The target was a carrier domain-containing protein from a Candidatus Rokubacteria bacterium, and the sequence used may represent a single domain of it. Its binding site was a largely helical surface with a hydrophobic centre and acidic margins.

Target sequence: MVPKPTEIGEALERFLRSAFSIREGDSGFDRDAQLYDSGFVDSAGVVELIDFLESTFDVGLQDDDVFSDEFTTINGISAIVHQRLATRVSPDEATGTDAARVAPPDR

Starting binder, an 80-residue minibinder: SEVDRIRRRFQRAVREMRRRIRDPEDRAIQFIRILENARDELRRRFGRRGNRAADRLISLIERLLEMAERDLDIIRRRQQ

Co-folded model of the target and the binder:
């Protein structure tokens, strides 16, 4: 099942507050805050953010996603991740089909 | 994949760097170095033949380098 944008946003906010030491009293941080222009997230932080999103939601993000205007707020990022997950999940994947296992050669 | 290993390695290096280095200028400088090293490794390993995953990761890294150079410039202006 694909998590809702609001659920993705909740996880993302929790991660951002922890990873970038954003406290409850910091004014201007909300789901529509400009994460980079406001100084909450620096360029190195983008790498950690991508790592978090891909590992947490099992999604692949490309540079078109990361550098889009939408990838600047929690709500925008949540929508991108949701869209990627909704587009990927299909009835065929939901059946858990046991395709041939292709394992890399052992050493 | 080998590209995935390179991606995870530089992501880990960035995470470690951010934990150890608190000075913003030093962070930006080291981040640029990590990105350049990853890009150079990708080019050496995959540059003779097209590799879609490597090309995409290089593209991401180059855009991150643009951001990191802007960060460094902003930091240095604040210190002046």
């Amino acid at each position: 099942m694909v998590p809702k944008p609001t659920e993705i946003g909740e996880a993302l906010e929790r991660f951002l507050r922890s990873a970038f030491s954003i406290r409850e009293g910091d004014s201007g941080f909300d789901r529509d805050a400009q994460l980079y222009d406001s100084g909450f997230v620096d360029s190195a932080g983008v790498v950690e953010l991508i790592d978090f999103l891909e590992s947490t939601f099992d999604v692949g993000l490309q540079d078109d996603d990361v550098f889009s205007d939408e990838f600047t707020t929690i709500n925008g990022i949540s929508a991108i991740v949701h869209q990627r997950l909704a587009t990927r999940v299909s009835p065929d994947e939901a059946t858990g089909t046991d395709a041939a296992r292709v394992a890399p050669p052992d050493r | 994949s080998e590209v995935d290993r390179i991606r995870r390695r530089f992501q880990r290096a960035v995470r470690e760097m951010r934990r150890r280095i608190r000075d913003p200028e030093d962070r930006a400088i080291q981040f640029i170095r990590i990105l350049e090293n990853a890009r150079d490794e990708l080019r050496r390993r995959f540059g003779r033949r097209g590799n879609r995953a490597a090309d995409r990761l290089i593209s991401l890294i180059e855009r991150l380098l643009e951001m990191a150079e802007r960060d460094l410039d902003i930091i240095r202006r604040r210190q002046q």

On the target, A44, V46, V47, I50, V66 and F67 formed the nonpolar centre, bordered by Y36, S43 and the acidic D42, E48, D51, E54, D63 and D64. The binder approached with three helices: F10 and V14 of helix 1 and F31 of helix 2 gathered around target V47, while L60, L64 and M67 of helix 3 lay near target F67. All structures and binding effects described here were computed, not measured. Each mutant was built on, and compared with, the running best, initially the starting design.

## Mutant 1: M17S and F31W

Together, M17S and F31W were predicted to be deleterious. In the binder, position 17 lost a marginal contact with target A44, while W31 kept the phenylalanine's contacts with target S43, A44 and V47 and added a hydrogen bond to S43. Binder Q11, R18 and S59 each lost an interaction, perhaps because the larger ring shifted the fit, but the two mutations could not be separated. Neither was retained.

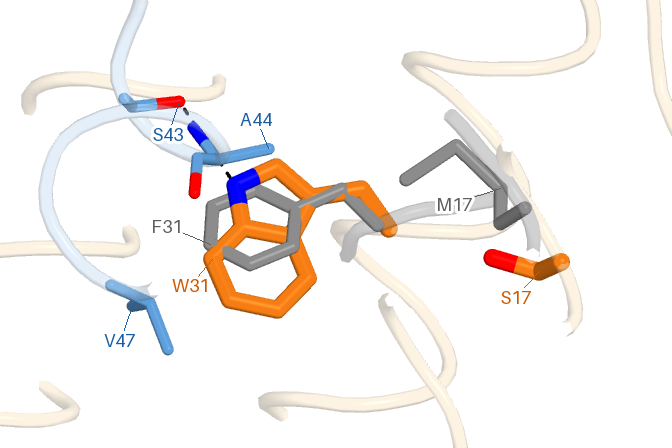
F31W and M17S, with target S43, A44 and V47; old side chains are gray, new ones orange and target residues blue. The close-ups each come from a single predicted structure, whose polar contacts are dashed; the discussion ignores those that don't recur across predictions.

## Mutant 2: R7K

With R7K, predicted affinity increased, and this mutant became the running best. Lysine preserved the helix 1 salt bridge to target E54, and binder R18 gained a hydrogen bond to the backbone of target A19. The local contacts, being unchanged, did not explain the gain.

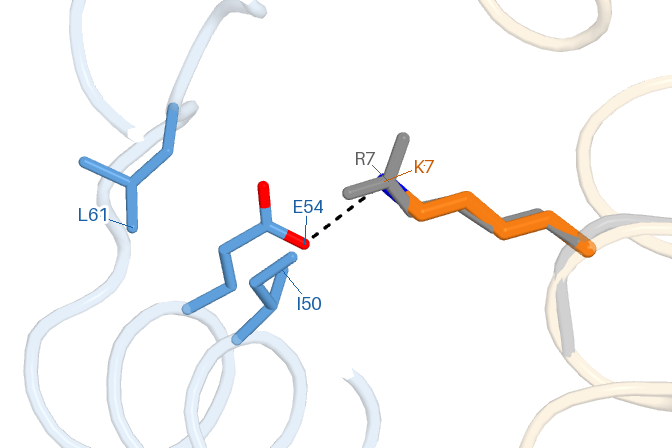
R7K beside target I50, E54 and L61.

## Mutant 3: K7W

K7W was predicted to impair binding and was discarded. Tryptophan only grazed target I50 and E54, and both the salt bridge and the new hydrogen bond from binder R18 disappeared. This acidic edge appeared to suit a positive charge better than a large ring.

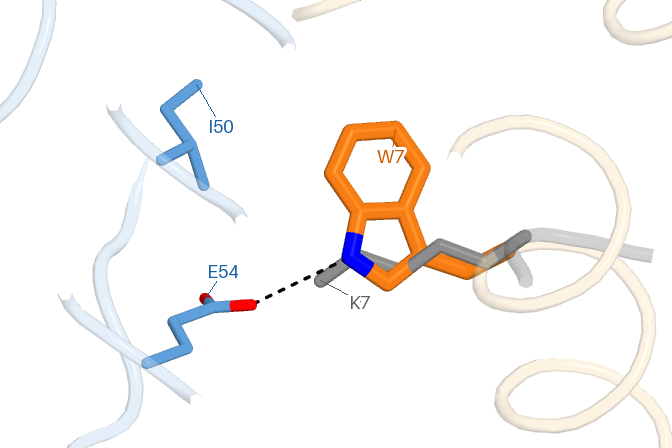
K7W with target I50 and E54.

## Mutant 4: F10E

F10E was predicted to be neutral, leaving the running best in place. Glutamate made little of the contact that phenylalanine had made with target V47, and binder Q11 also lost touch with that valine. These helix 1 contacts therefore seemed to contribute little.

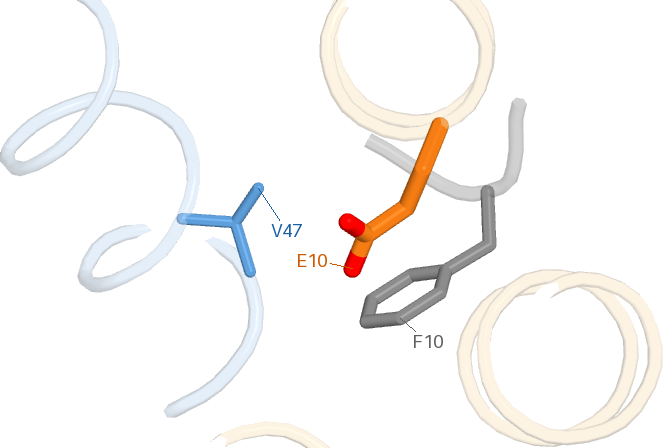
F10E next to target V47.

## Mutant 5: R15K and M67F

The modelled interface improved with R15K and M67F, and both were carried forward. In helix 1, K15 stayed against target E48 but gave up the arginine's salt bridge to D51. In helix 3, methionine had touched target S43 and F67, whereas phenylalanine lay against Y36, S43 and V46. Binder R18 and R63 also gained salt bridges to target D42 and D63, respectively. A flat ring plausibly covered this patch better, although its contribution was not isolated.

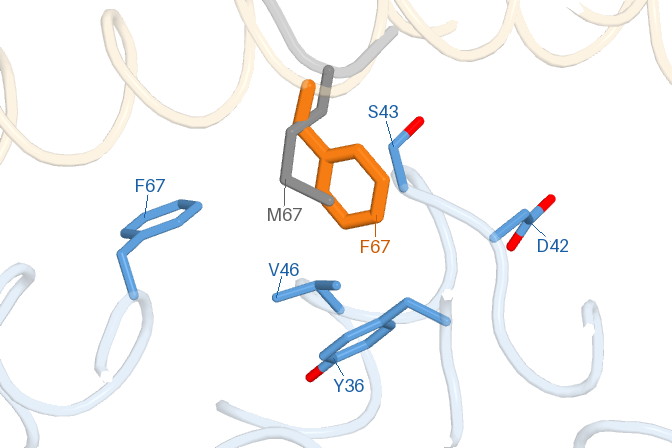
M67F among target Y36, D42, S43, V46 and F67.

## Mutant 6: R8N and F67Y

Predicted affinity decreased when R8N was combined with F67Y, so both were dropped. Binder position 8 had no stable target contact in either form. Tyrosine touched target F67 but left Y36, S43 and V46, and binder R63 lost its salt bridge to target D63. The added hydroxyl may have been hard to accommodate, though an indirect effect of R8N remained possible.

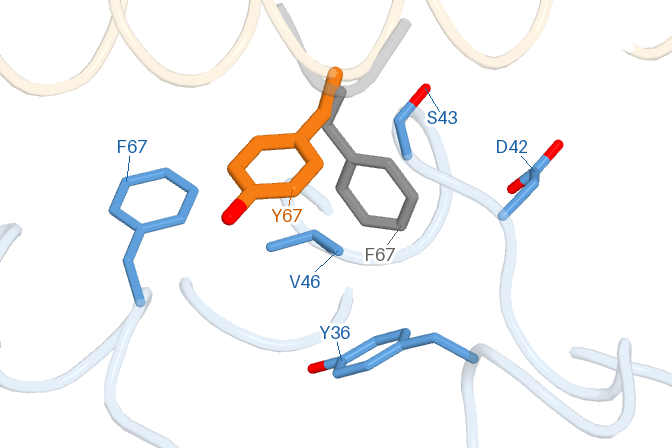
F67Y with target Y36, D42, S43, V46 and F67.

## Mutant 7: L60V and L64V

The pair L60V and L64V was predicted to be strongly deleterious and was rejected. No reliable binding arrangement emerged. In the running best, binder L60 had rested against target I50, D63 and F67, and binder L64 against V46 and F67. Valine is shorter and less favourable in helices, so either reach or helix stability may have suffered.

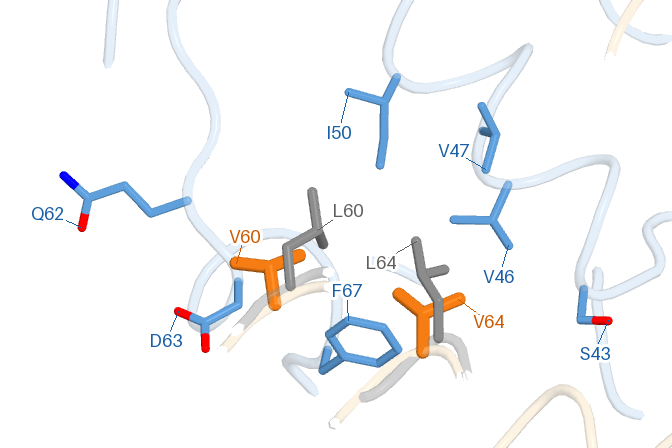
L60V and L64V laid onto the earlier design's pose, near target V46, V47, I50, D63 and F67.

## Mutant 8: L64K

L64K alone was predicted to impair binding severely and was not kept. Again, the binder could not be placed on the target with confidence. The leucine had sat against target V46 and F67, and burying a charge among such nonpolar side chains would probably be costly.

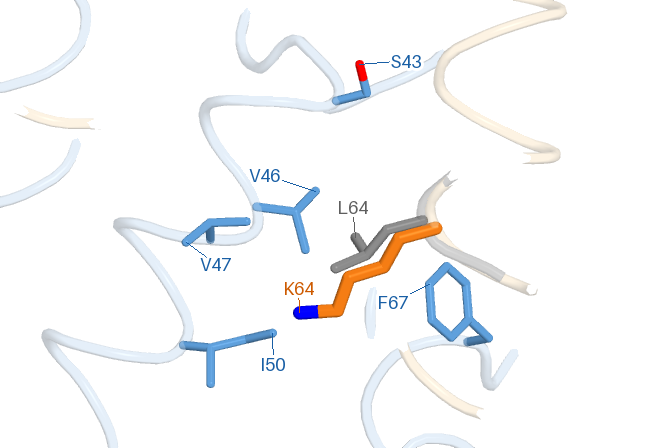
L64K superimposed on the earlier design's pose, with target S43, V46, V47, I50 and F67.

## Mutant 9: R18L and D71S

With R18L and D71S, the modelled interface deteriorated, and the running best stood. Binder R18 had touched target F20, A44, G45 and E48 and formed salt bridges with D42 and E48; leucine kept only nonpolar contact with A44 and E48. In helix 3, serine lost the aspartate's hydrogen bonds to the backbone and side chain of target S43. Either loss could have been responsible.

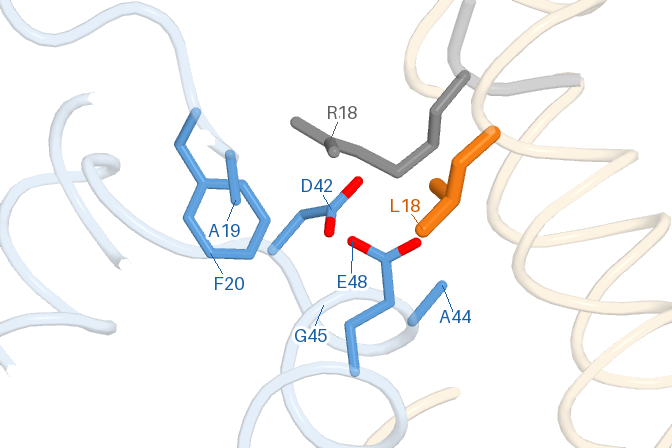
R18L with target A19, F20, D42, A44, G45 and E48.

## Mutant 10: F67W

F67W left predicted affinity essentially unchanged and was not adopted. Tryptophan maintained the contacts with target Y36, S43 and V46 and also reached target F67. However, binder R18 and R63 lost their salt bridges to target D42 and D63, and binder D71 came near the like-charged D42, possibly cancelling any benefit.

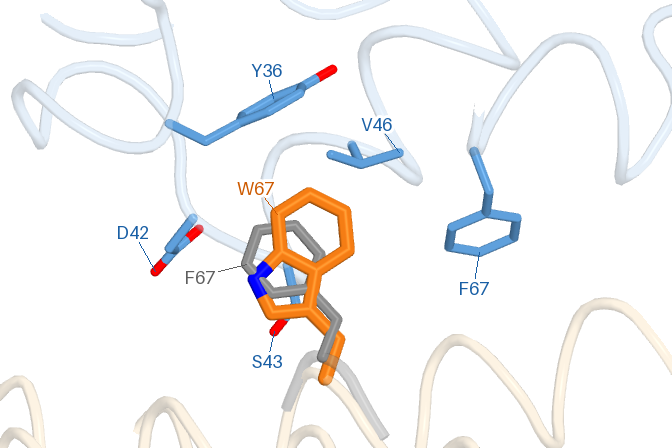
F67W against target Y36, D42, S43, V46 and F67.

## Mutant 11: F31Y

The predicted effect of F31Y was neutral, so phenylalanine stayed. Tyrosine preserved the helix 2 contacts with target S43, A44 and V47. It formed a hydrogen bond to the S43 backbone while binder D71 lost its own, an exchange that apparently brought no net gain.

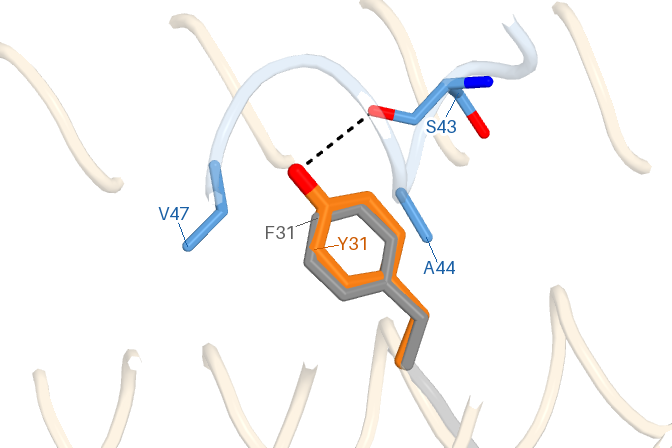
F31Y facing target S43, A44 and V47.

## Mutant 12: R27K and S59R

R27K with S59R was predicted to be beneficial, giving a new running best. In helix 2, K27 turned a glancing contact with target D42 into a salt bridge, while binder R18 lost its pairing with that aspartate. In helix 3, R59 replaced a hydrogen bond to target D63 with a salt bridge. Both suited the acidic margin, but neither could be credited alone.

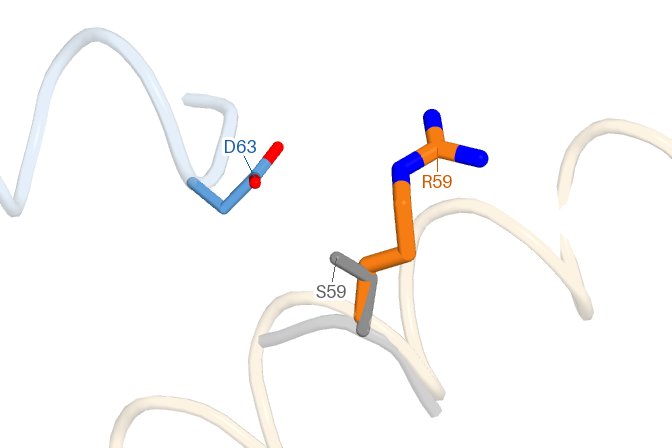
S59R beside target D63.

## Mutant 13: L60N and F67T

Predicted affinity decreased sharply with L60N and F67T, which were discarded. Binder L60 had contacted target I50, D63 and V66, whereas asparagine offered just a hydrogen bond to D63. Threonine kept S43 but lost target Y36, V46 and F67, and binder R63 disengaged from target D63. Small polar side chains probably left the hydrophobic centre poorly covered.

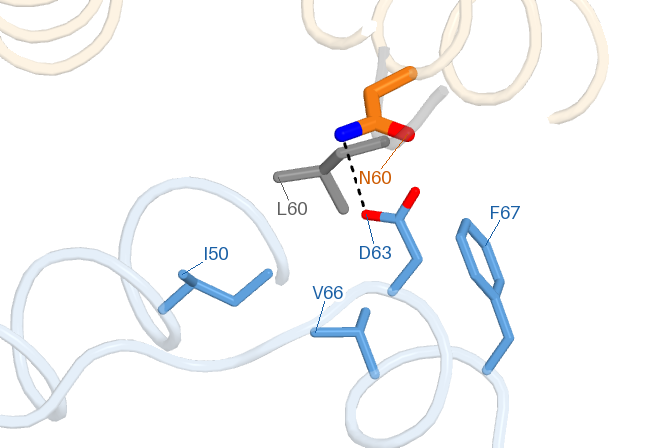
L60N with target I50, D63, V66 and F67.

## Mutant 14: R63L

R63L was predicted to be deleterious, and arginine was retained. Leucine still touched target F67 but could not reproduce the salt bridges to target D63 and D64. Arginine seemed suited to this boundary, with its aliphatic stem against the ring and its charge toward the aspartates.

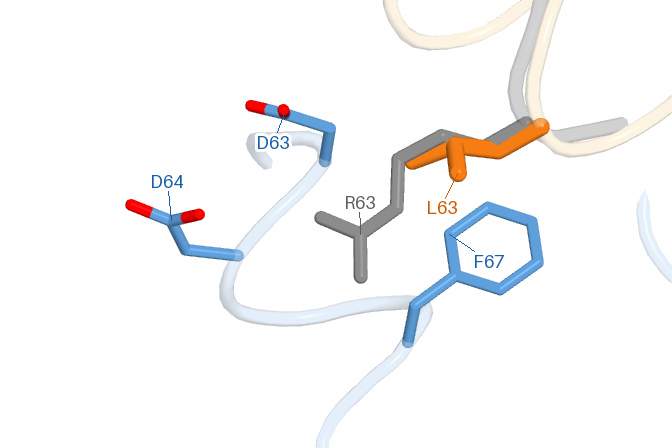
R63L near target D63, D64 and F67.

## Mutant 15: F31Y and D71T

Combining F31Y with D71T made the modelled interface deteriorate markedly, and neither was kept. Binder Y31 behaved as before, while T71 touched target S43 without the aspartate's hydrogen bonds. Binder R63 also lost its salt bridge to target D64. Because F31Y alone had been neutral in an earlier background, D71T was the likelier cause.

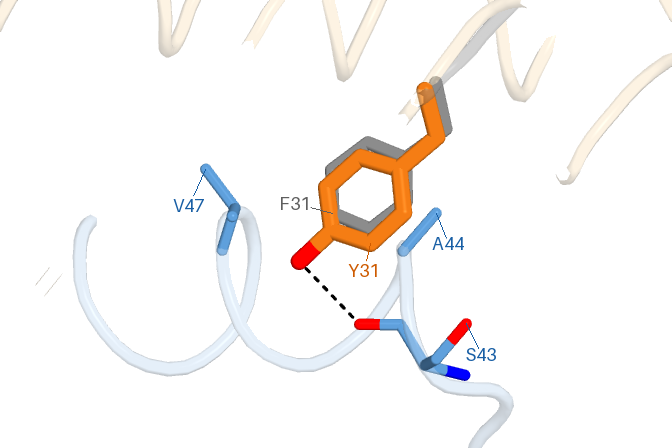
F31Y with target S43, A44 and V47.

## Mutant 16: F10D and L60V

F10D and L60V together were predicted to impair binding greatly and were rejected. Binder D10 lost contact with target V47. Binder V60 touched target D63 and F67 but no longer reached I50 or V66, and binder R63 lost its salt bridge to target D63. The earlier tolerance of F10E pointed toward L60V, although aspartate could also have destabilised helix 1.

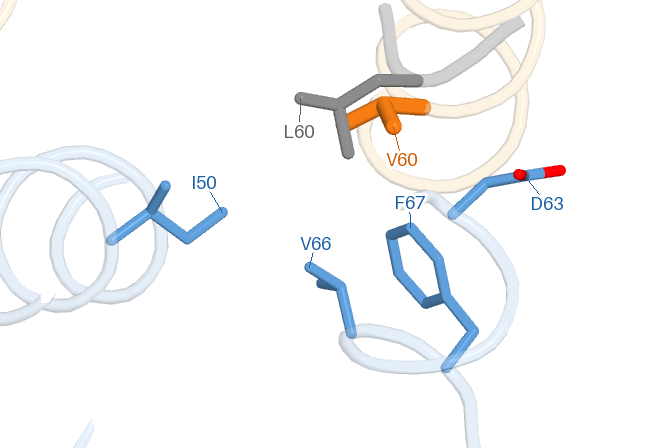
L60V among target I50, D63, V66 and F67.

## Mutant 17: L64M and D71Y

A large decrease in predicted affinity followed L64M and D71Y, so the running best was unchanged. The complex could not be modelled reliably, leaving no new contacts to interpret. The mutations altered both the leucine against target V46 and F67 and the aspartate bonded to target S43, and their effects were inseparable.

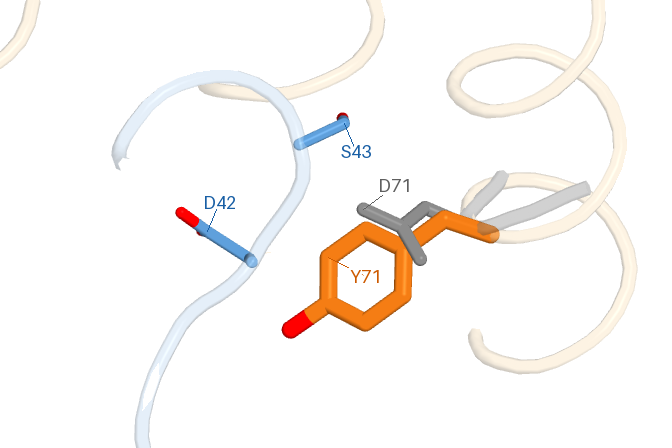
D71Y placed on the earlier design's pose, beside target D42 and S43.

## Mutant 18: F67E

On its own, F67E was predicted to be strongly deleterious and was dropped. Glutamate lost target Y36 and V46 and only brushed target S43 and F67. Exchanging the ring for a carboxylate probably both uncovered the nonpolar patch and brought negative charge to an already acidic surface.

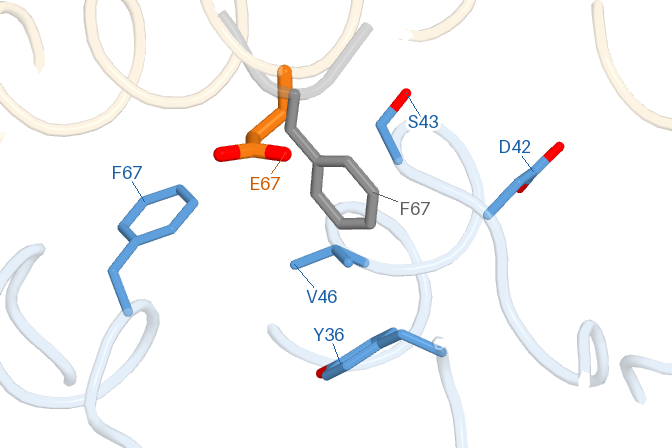
F67E with target Y36, D42, S43, V46 and F67.

## Mutant 19: R52K and F67I

The modelled interface deteriorated substantially with R52K and F67I, and neither was adopted. Binder position 52 made no persistent target contact before or after. Isoleucine touched target S43 and F67 but missed Y36 and V46, while binder D71 lost its bond to the S43 backbone and binder R63 its salt bridge to target D64. F67I was thus the likelier cause, suggesting that hydrophobicity alone was insufficient here.

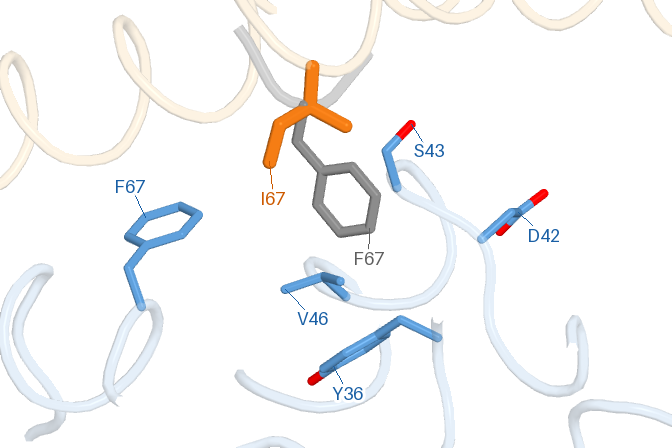
F67I near target Y36, D42, S43, V46 and F67.

## The final design and the target's preferences

The best design overall was mutant 12, which carried R7K, R15K, R27K, S59R and M67F. Its interface was modelled with confidence, and its predicted binding was far better than that of the starting design.

Final sequence: SEVDRIKRRFQRAVKEMRRRIRDPEDKAIQFIRILENARDELRRRFGRRGNRAADRLIRLIERLLEFAERDLDIIRRRQQ

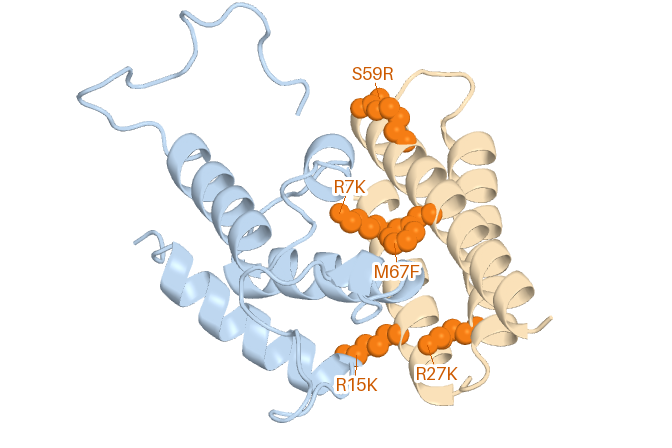
The whole final complex, with the target pale blue, the binder pale orange and side chains that differ from the start as orange spheres.

The predictions favoured a hydrophobic centre carried by binder helix 3. Leucines at 60 and 64 covered target V46, I50, V66 and F67, and phenylalanine or tryptophan at 67 reached target Y36 and V46. Binder D71 hydrogen-bonded to target S43, and every mutant replacing it fared worse, although each carried another mutation. Binder position 31 accepted phenylalanine or tyrosine, and position 10 tolerated even glutamate.

Around this centre, the predictions favoured positive binder side chains facing target acids: K7 at E54, R18 at E48, K27 at D42, R59 at D63, and R63 at D63 and D64. They disfavoured charge at binder position 64, negative charge at 67, and hydrophobic replacements for the salt bridges at 7 and 63. On the less direct evidence of paired mutations, they also argued against shorter or polar residues at 60 and against tyrosine, threonine or isoleucine at 67.